Reshaping a helical minibinder against pseudoazurin

The target is a pseudoazurin from Gammaproteobacteria, a member of a family of small copper proteins that carry electrons. The site is a patch of loops and short helical stretches, where exposed methionines, prolines and other nonpolar residues lie beside polar groups and lysines.

Target sequence: MDNIKILALSLCLLLTTNINAAEHQIKMLSSNKGEMMVFDPPVLRINPGDTVKWTNANPGHNSVSINEMIPAGATAWNGQMNEEISVKFDVEGTYGYKCTPHYILGMVGLIIVGDESVNLEQAKSFALKEEAKFATNKTRFSDYFSSIK

The binder is a 92-residue minibinder that meets this patch with its first and third helices.

Starting sequence: SELVDMAEMIREAIEDMRERLRRKSRRRSRERRRQDRKILRSLDELDEAVIEAERKMKESPDEASEEEEDEIMRLLFKFAEKLSALNEAVDQ

In silico complex, binder last:
């Protein structure tokens, strides 16, 4: 083996490891810009390997994945009330999530990891059935899915 | 205000849940309707508490301290949590 090939391969590995995953923040809010019970941003696009941290802008919220709205093989999450949970996203697709006590009010969000099409139609189909059950903000999932494309 | 907007959102949710439960209850057995009436009473009690909180906020907004507004907001959050639990019962 040529020492140059070993050095080039090692340098490529170093360069790829230096372009690392980003950390994103989603605020959990009781009110934002005239809307009640929202995540900000409500739709977030990230790359595989990125991390998302939910932060308490207002108390009384959590973040919980909606099992029917995450891609196969993805890890579900279940933040406790007021927990500023951090989640790493390795599996591509569409991820729906909620604030448990405020789900009935439409407190939901979407995270898109790389290629949304992996499970977009299944996630959207489930979300549309769920939002019909909301007591308020009955089109919130529909509106958020519209913003993807 | 945010407090008034929150109270109104909770009251809308209560009314929606009452309507859904009443529609379901018309097709249920006597035993299930008794359970449904208990849920409706809980929704009514919650609605009365929200109305009272809303009335106090509107009655003298200039007199409310920041501490009083924070306490009312925390109370409305607890009402929303109870609403979530009641909605699960309505959906059964």
């Amino acid at each position: 083996m040529d020492n140059i090939k070993i050095l080039a391969l090692s340098l490529c590995l170093l360069l790829t490891t230096n372009i690392n995953a980003a950390e994103h923040q989603i605020k959990m809010l009781s009110s934002n810009k005239g809307e009640m019970m929202v995540f900000d941003p409500p739709v977030l696009r990230i790359n595989p390997g990125d991390t998302v941290k939910w932060t308490n802008a207002n108390p009384g919220h959590n973040s919980v994945s909606i099992n029917e709205m995450i891609p196969a093989g993805a890890t579900a999450w279940n933040g406790q009330m007021n927990e500023e949970i951090s989640v790493k996203f390795d599996v591509e697709g569409t991820y729906g999530y909620k604030c448990t006590p405020h789900y009935i009010l439409g407190m939901v969000g979407l995270i898109i990891v790389g290629d949304e099409s992996v499970n977009l139609e299944q996630a959207k189909s489930f979300a549309l059935k769920e939002e019909a059950k909301f007591a308020t903000n009955k089109t919130r999932f529909s509106d958020y899915f519209s913003s993807i494309k | 205000s945010e407090l008034v907007d929150m109270a109104e959102m909770i009251r809308e949710a209560i009314e929606d849940m009452r309507e859904r439960l009443r529609r379901k209850s018309r097709r249920r057995s006597r035993e299930r309707r008794r359970q449904d009436r208990k849920i409706l009473r809980s929704l009514d009690e919650l609605d009365e508490a929200v109305i009272e909180a809303e009335r106090k906020m509107k009655e003298s907004p200039d007199e409310a301290s920041e501490e009083e507004e924070d306490e009312i907001m925390r109370l409305l959050f607890k009402f929303a949590e109870k609403l979530s639990a009641l909605n699960e019962a309505v959906d059964q």

All structures and changes in binding described here come from computer prediction, not from laboratory measurement. Each step makes one or more substitutions in the incumbent, the best design so far, and compares the variant with it.

The first step is F77W/L83F, both in helix 3. Binder F77 rests against target S30, M37 and P59, while L83 only grazes target I104 and L105. Predicted affinity is lower, and the starting design stays. The variant has no reliable bound position, so its contacts cannot be read. Both side chains grow, which may crowd the interface or the binder's own core.

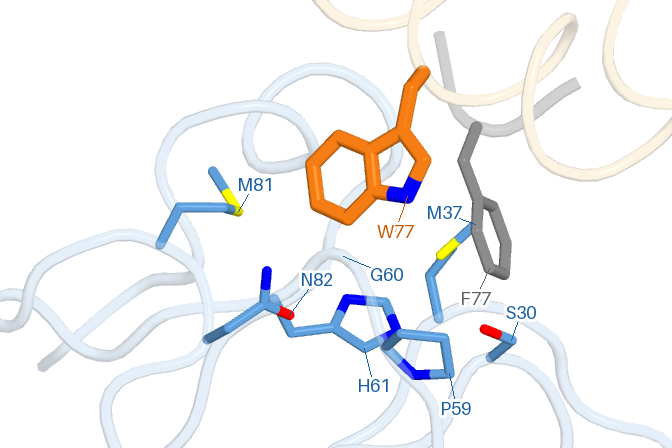
F77W, overlaid on the earlier design's pose near target S30, M37, P59 and M81, with the old side chain in gray, the new one in orange and target residues in blue. These views use one predicted model apiece and draw its polar contacts as dashes; only those that persist from model to model count as bonds in the text.

Step two tries M9L/D16F/L75A/A80F. In helix 1, M9 touches target M36, L105 and T136, and D16 lies against target A135 and forms a salt bridge with K138. In helix 3, L75 has no lasting target contact, and A80 just reaches target P101, H102 and L105. The set is expected to enhance affinity and becomes the incumbent. L9 keeps target M36 and T136, F16 spreads across K133, F134, A135 and K138, and F80 sits firmly against P101, H102 and L105. A75 stays clear of the target. Helix 3 gains further contacts around target P59 and M81, while the beginning of helix 1 loses some with S31 and M36. The new rings plausibly bury enough nonpolar surface to outweigh the lost salt bridge, though no single substitution can be credited.

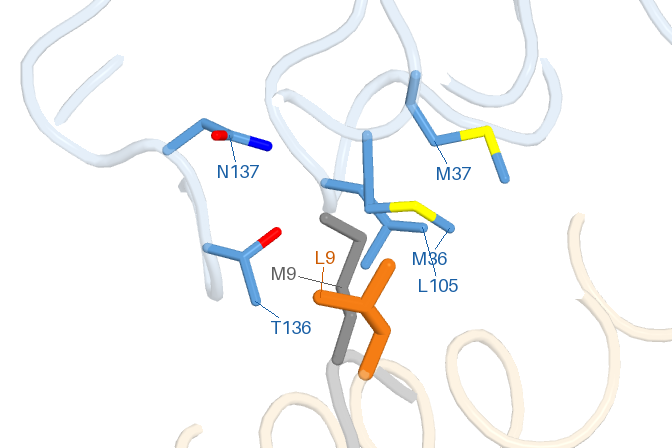
M9L with target M36, M37, L105 and T136.

Next comes E12K/E66P. Binder E12 touches target T136, and E66, early in helix 3, makes no consistent contact. The pair raises predicted affinity and is kept. Neither new residue holds a steady contact in this model, so the interface does not explain the gain. Proline is often tolerated near the beginning of a helix, and an effect on the binder's own shape is possible.

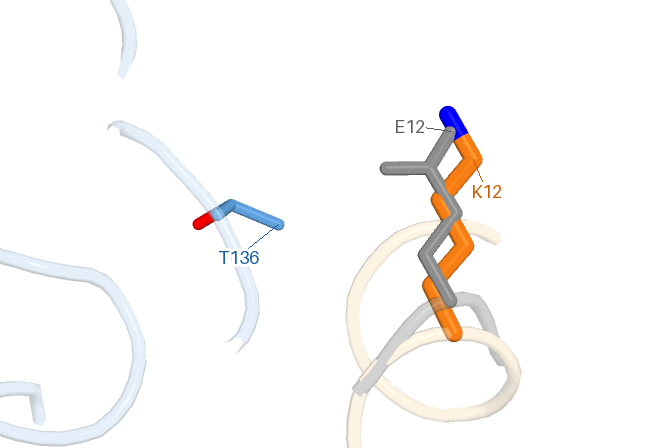
E12K beside target T136.

In step four, E52R/M73Q changes a helix 2 glutamate that does not engage the target and a helix 3 methionine that leans on target P59. Predicted affinity is higher, and both substitutions carry forward. Q73 still meets P59, R52 stays off the interface, and binder D91 loses a packing contact with target K133. The contacts offer no clear reason for the improvement, but they suggest that position 73 can be polar.

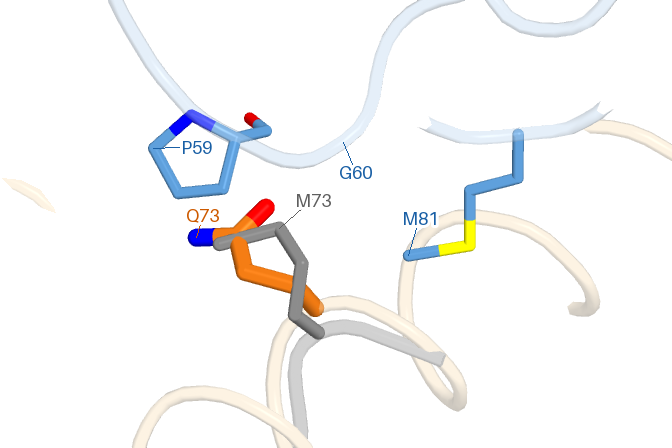
M73Q near target P59, G60 and M81.

Step five is E2K/Q73Y. Binder E2 now has no persistent target contact, and Q73 lies against target P59. Predicted affinity is essentially unchanged, so the incumbent stands. K2 also stays free of the target, and Y73 takes over the contact with P59. Methionine, glutamine and tyrosine all reach this proline, which suggests an undemanding position at the rim.

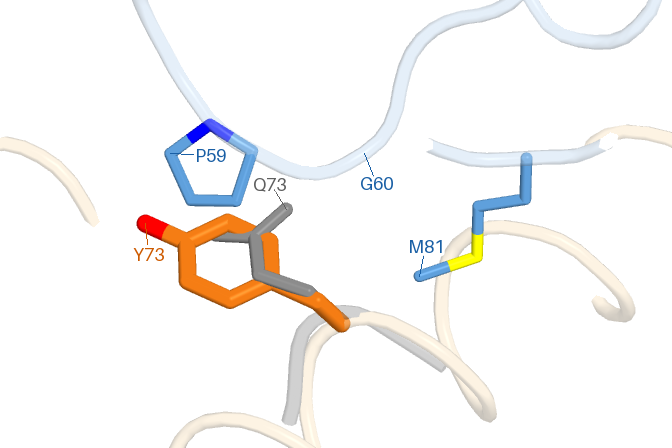
Q73Y near target P59, G60 and M81.

A13T/D91N follows. Binder A13 lightly brushes target I104, L105 and A135, while D91, at the end of helix 3, forms a salt bridge with target K133. The pair is expected to reduce affinity sharply and is discarded. T13 presses more closely on the same residues, and N91 no longer holds K133. Binder F80 gains target M37, but F16 loses K138, R74 loses M81 and F77 loses N62. Removing the charge at 91 may cost an anchor, and a branched, polar threonine may fit poorly in a tight nonpolar space. Either could be responsible, and closer contact evidently need not mean a better design.

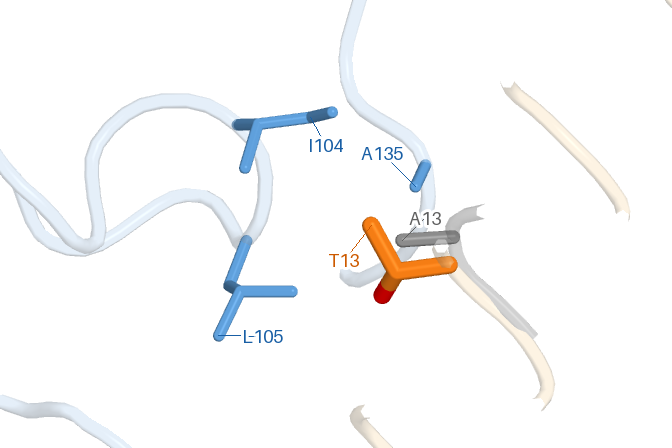
A13T among target I104, L105 and A135.

Step seven makes L9Q/F16M in helix 1. L9 rests on target M36, and F16 covers target K133, F134, A135 and K138. Predicted affinity falls steeply, and the incumbent is retained. The variant does not settle into a dependable pose. A likely reading is that glutamine puts a polar amide against a greasy surface while methionine gives up the broad face of the ring, although their effects cannot be separated.

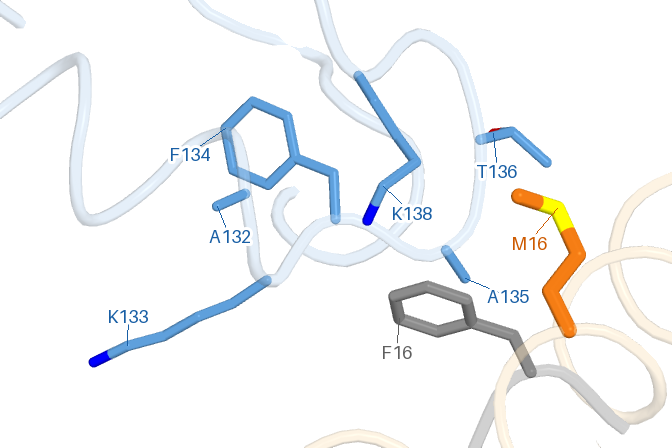
F16M beside the target stretch from A132 to T136, and K138.

Step eight is a single substitution, E81V, at a helix 3 position that only skims target P101. It is expected to enhance affinity and joins the incumbent. V81 touches the proline just as lightly, but its neighbors shift. Binder F80 gains target M37, and S84 now lies against P101 and forms a hydrogen bond to the backbone of T100. Meanwhile, F16 loses target K138, Q73 loses P59 and R74 loses M81. Here the gain belongs to one substitution. Removing a charge beside a nonpolar loop may let this part of the helix seat better.

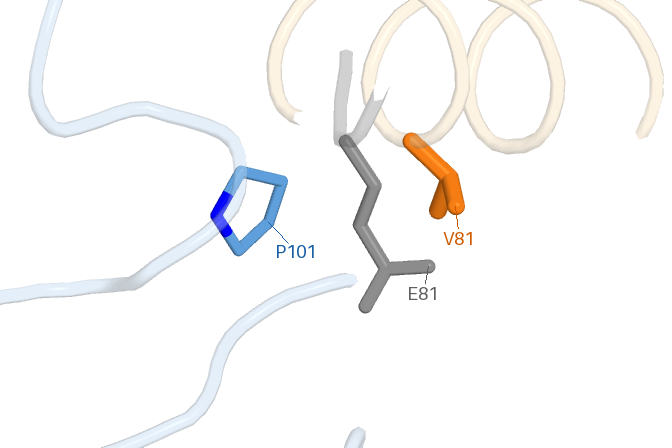
E81V next to target P101.

The ninth step tries I10A/N87Q. Binder I10 has no regular contact with the target, and N87 lies against target I104. The variant has lower predicted affinity and is set aside. Q87 keeps I104 and adds a hydrogen bond to the backbone of target K133. Binder R20 bonds to the backbone of A132, A13 gains I104 and Q73 regains P59, while F80 loses M37. These mostly added contacts do not account for the decline. Trimming I10 might weaken the packing between the binder's helices.

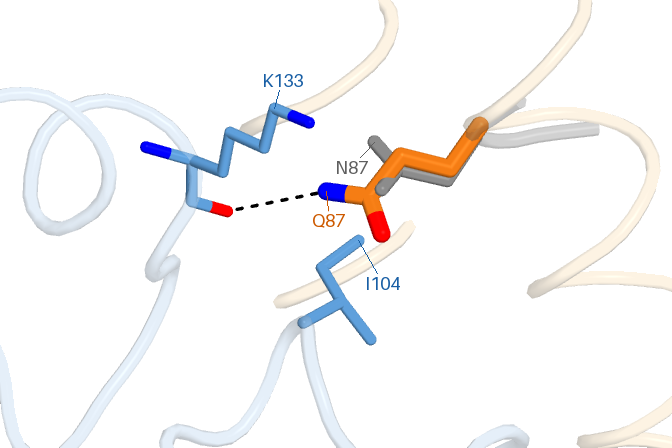
N87Q with target I104 and K133.

E2L/D5R then replaces two acidic residues at the beginning of helix 1. E2 is in marginal contact with target S30, S31 and M36, and D5 with M36. Predicted affinity rises, making this the new incumbent. L2 settles against S30 and M36, while R5 lies along M36 and donates a hydrogen bond to the backbone of target G34. Both side chains seem suited to an exposed methionine: leucine is nonpolar, and arginine has a long hydrocarbon stem whose polar tip can reach the loop beyond.

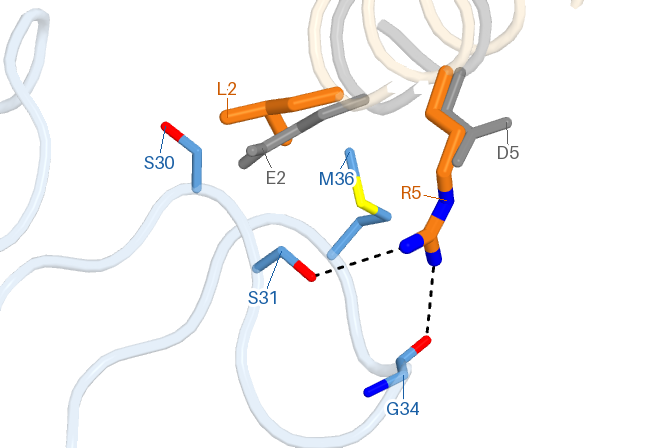
E2L and D5R with target S30, S31, G34 and M36.

Step eleven is R5L/M6F. Binder R5 holds target G34 and M36 as just described, and M6 touches target M37. Predicted affinity is much lower, so neither substitution is kept. L5 makes no lasting contact, although F6 reaches both M36 and M37. Binder L2 loses S30 and M36, and F80 loses M37, while F77 and F80 gain P101. The lost hydrogen bond, the bulkier ring at position 6, or both may unseat the beginning of the helix.

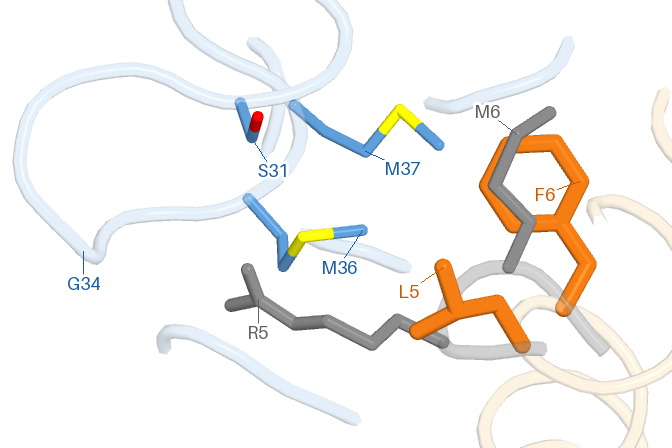
M6F and R5L with target S31, G34, M36 and M37.

In step twelve, R5Y/L9F again replaces the arginine at target G34 and M36, together with the leucine nestled against target M36, M37 and L105. A large drop in affinity is predicted, and the incumbent holds. No trustworthy complex emerges. Tyrosine may be unable to reproduce the arginine's backbone bond, and phenylalanine may be too big for a space that accommodates methionine or leucine.

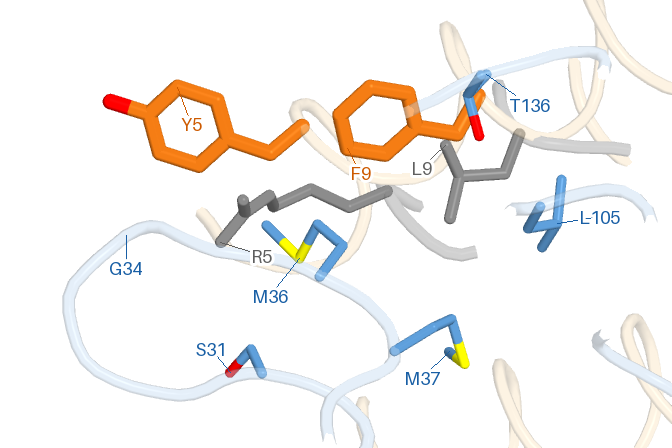
L9F and R5Y with target G34, M36, M37, L105 and T136.

A13G/F77D is next. Binder A13 faintly touches target I104, L105 and A135, and F77 now lies over target P59 and G60. The pair leaves predicted affinity about where it was and is not adopted. G13 keeps slight contact with I104 and A135, D77 only grazes P59 and G60, and binder R20 loses contact with target K133. The ring at 77 appears dispensable in this design, though a gain at one position could be masking a loss at the other.

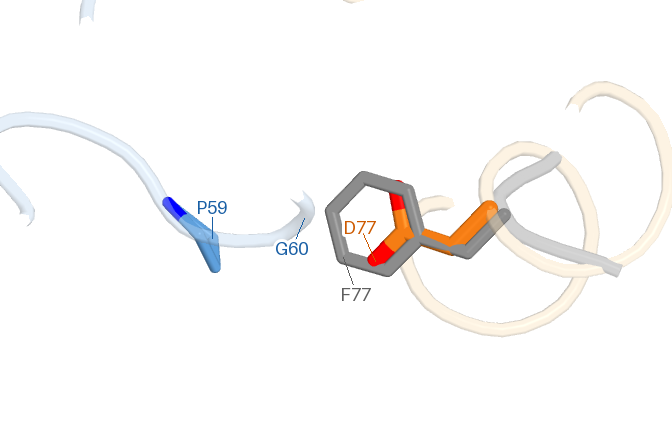
F77D beside target P59 and G60.

Step fourteen tests M17I/L83F. Binder M17 rests against target I104, which L83 only just reaches. This pair is expected to reduce affinity greatly and is dropped. The bound arrangement is too uncertain to interpret. L83F has now appeared in two variants without a reliable pose, so crowding at 83 is a reasonable suspicion, but it is never tested alone. Isoleucine, which branches close to the backbone, may also fit poorly at 17.

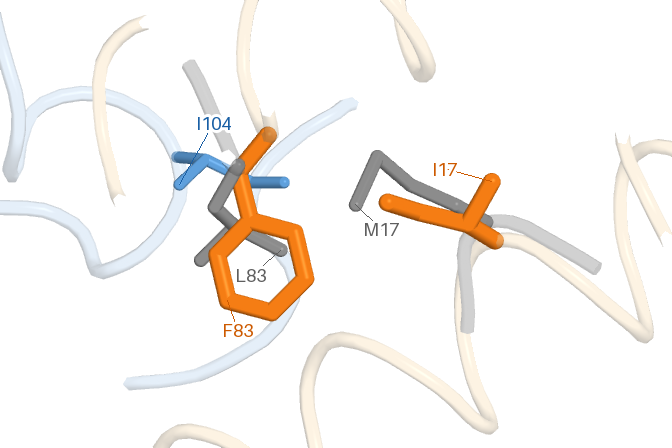
M17I and L83F around target I104.

Step fifteen combines M17L/F77D, replacing the methionine against target I104 and the phenylalanine over target P59 and G60. Predicted affinity is higher, and the variant becomes the incumbent. L17 has no steady target contact and D77 only brushes its loop, but binder A13 now sits against I104. Since F77D made little difference when paired with A13G, leucine at 17 may help by letting helix 1 settle closer. It is also possible that F77D helps and glycine offset that benefit earlier.

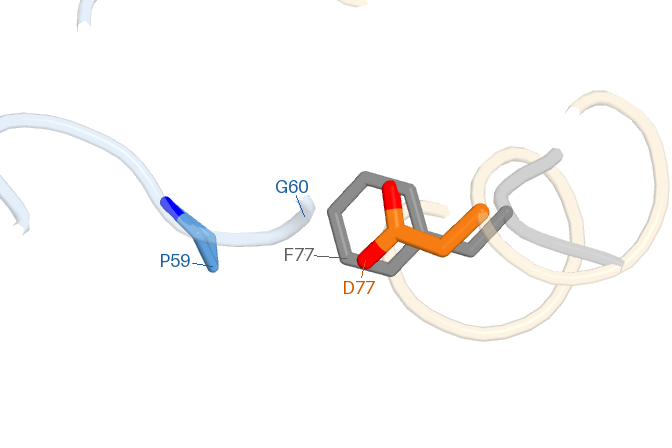
F77D with target P59 and G60.

This last incumbent is the best design overall, with a confidently modelled interface and far higher predicted affinity than the start. It carries E2L/D5R/M9L/E12K/D16F/M17L/E52R/E66P/M73Q/L75A/F77D/A80F/E81V.

Final sequence: SLLVRMAELIRKAIEFLRERLRRKSRRRSRERRRQDRKILRSLDELDEAVIRAERKMKESPDEASPEEEDEIQRALDKFFVKLSALNEAVDQ

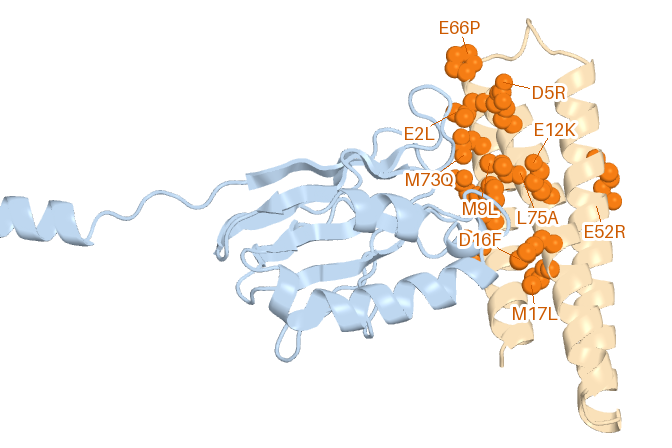
The final complex, with the target in pale blue, the binder in pale orange and the side chains that differ from the start as orange spheres.

Against this target, the predictions favor nonpolar coverage of M36, M37, L105 and the stretch from K133 to A135. On binder helix 1, that means leucines at 2 and 9, methionine at 6 and phenylalanine at 16, with arginine at 5 lying along target M36 and a small alanine at 13 against target I104. On helix 3, they favor phenylalanine at 80 over target M37, H102 and L105, with valine in place of glutamate at 81. Polar residues complete the interface: binder S84 bonds to the backbone of target T100, N87 rests on I104, and D91 pairs with K133. Binder positions 73 and 77, near target P59, appear tolerant.

The predictions disfavor variants with added aromatic bulk at binder positions 6, 9 or 83, a polar residue at 9, or branching near the backbone at 13 or 17. They also disfavor those that give up R5, F16 or the charge of D91. These warnings all come from paired substitutions, so each marks a position to treat with care and leaves the individual cause open.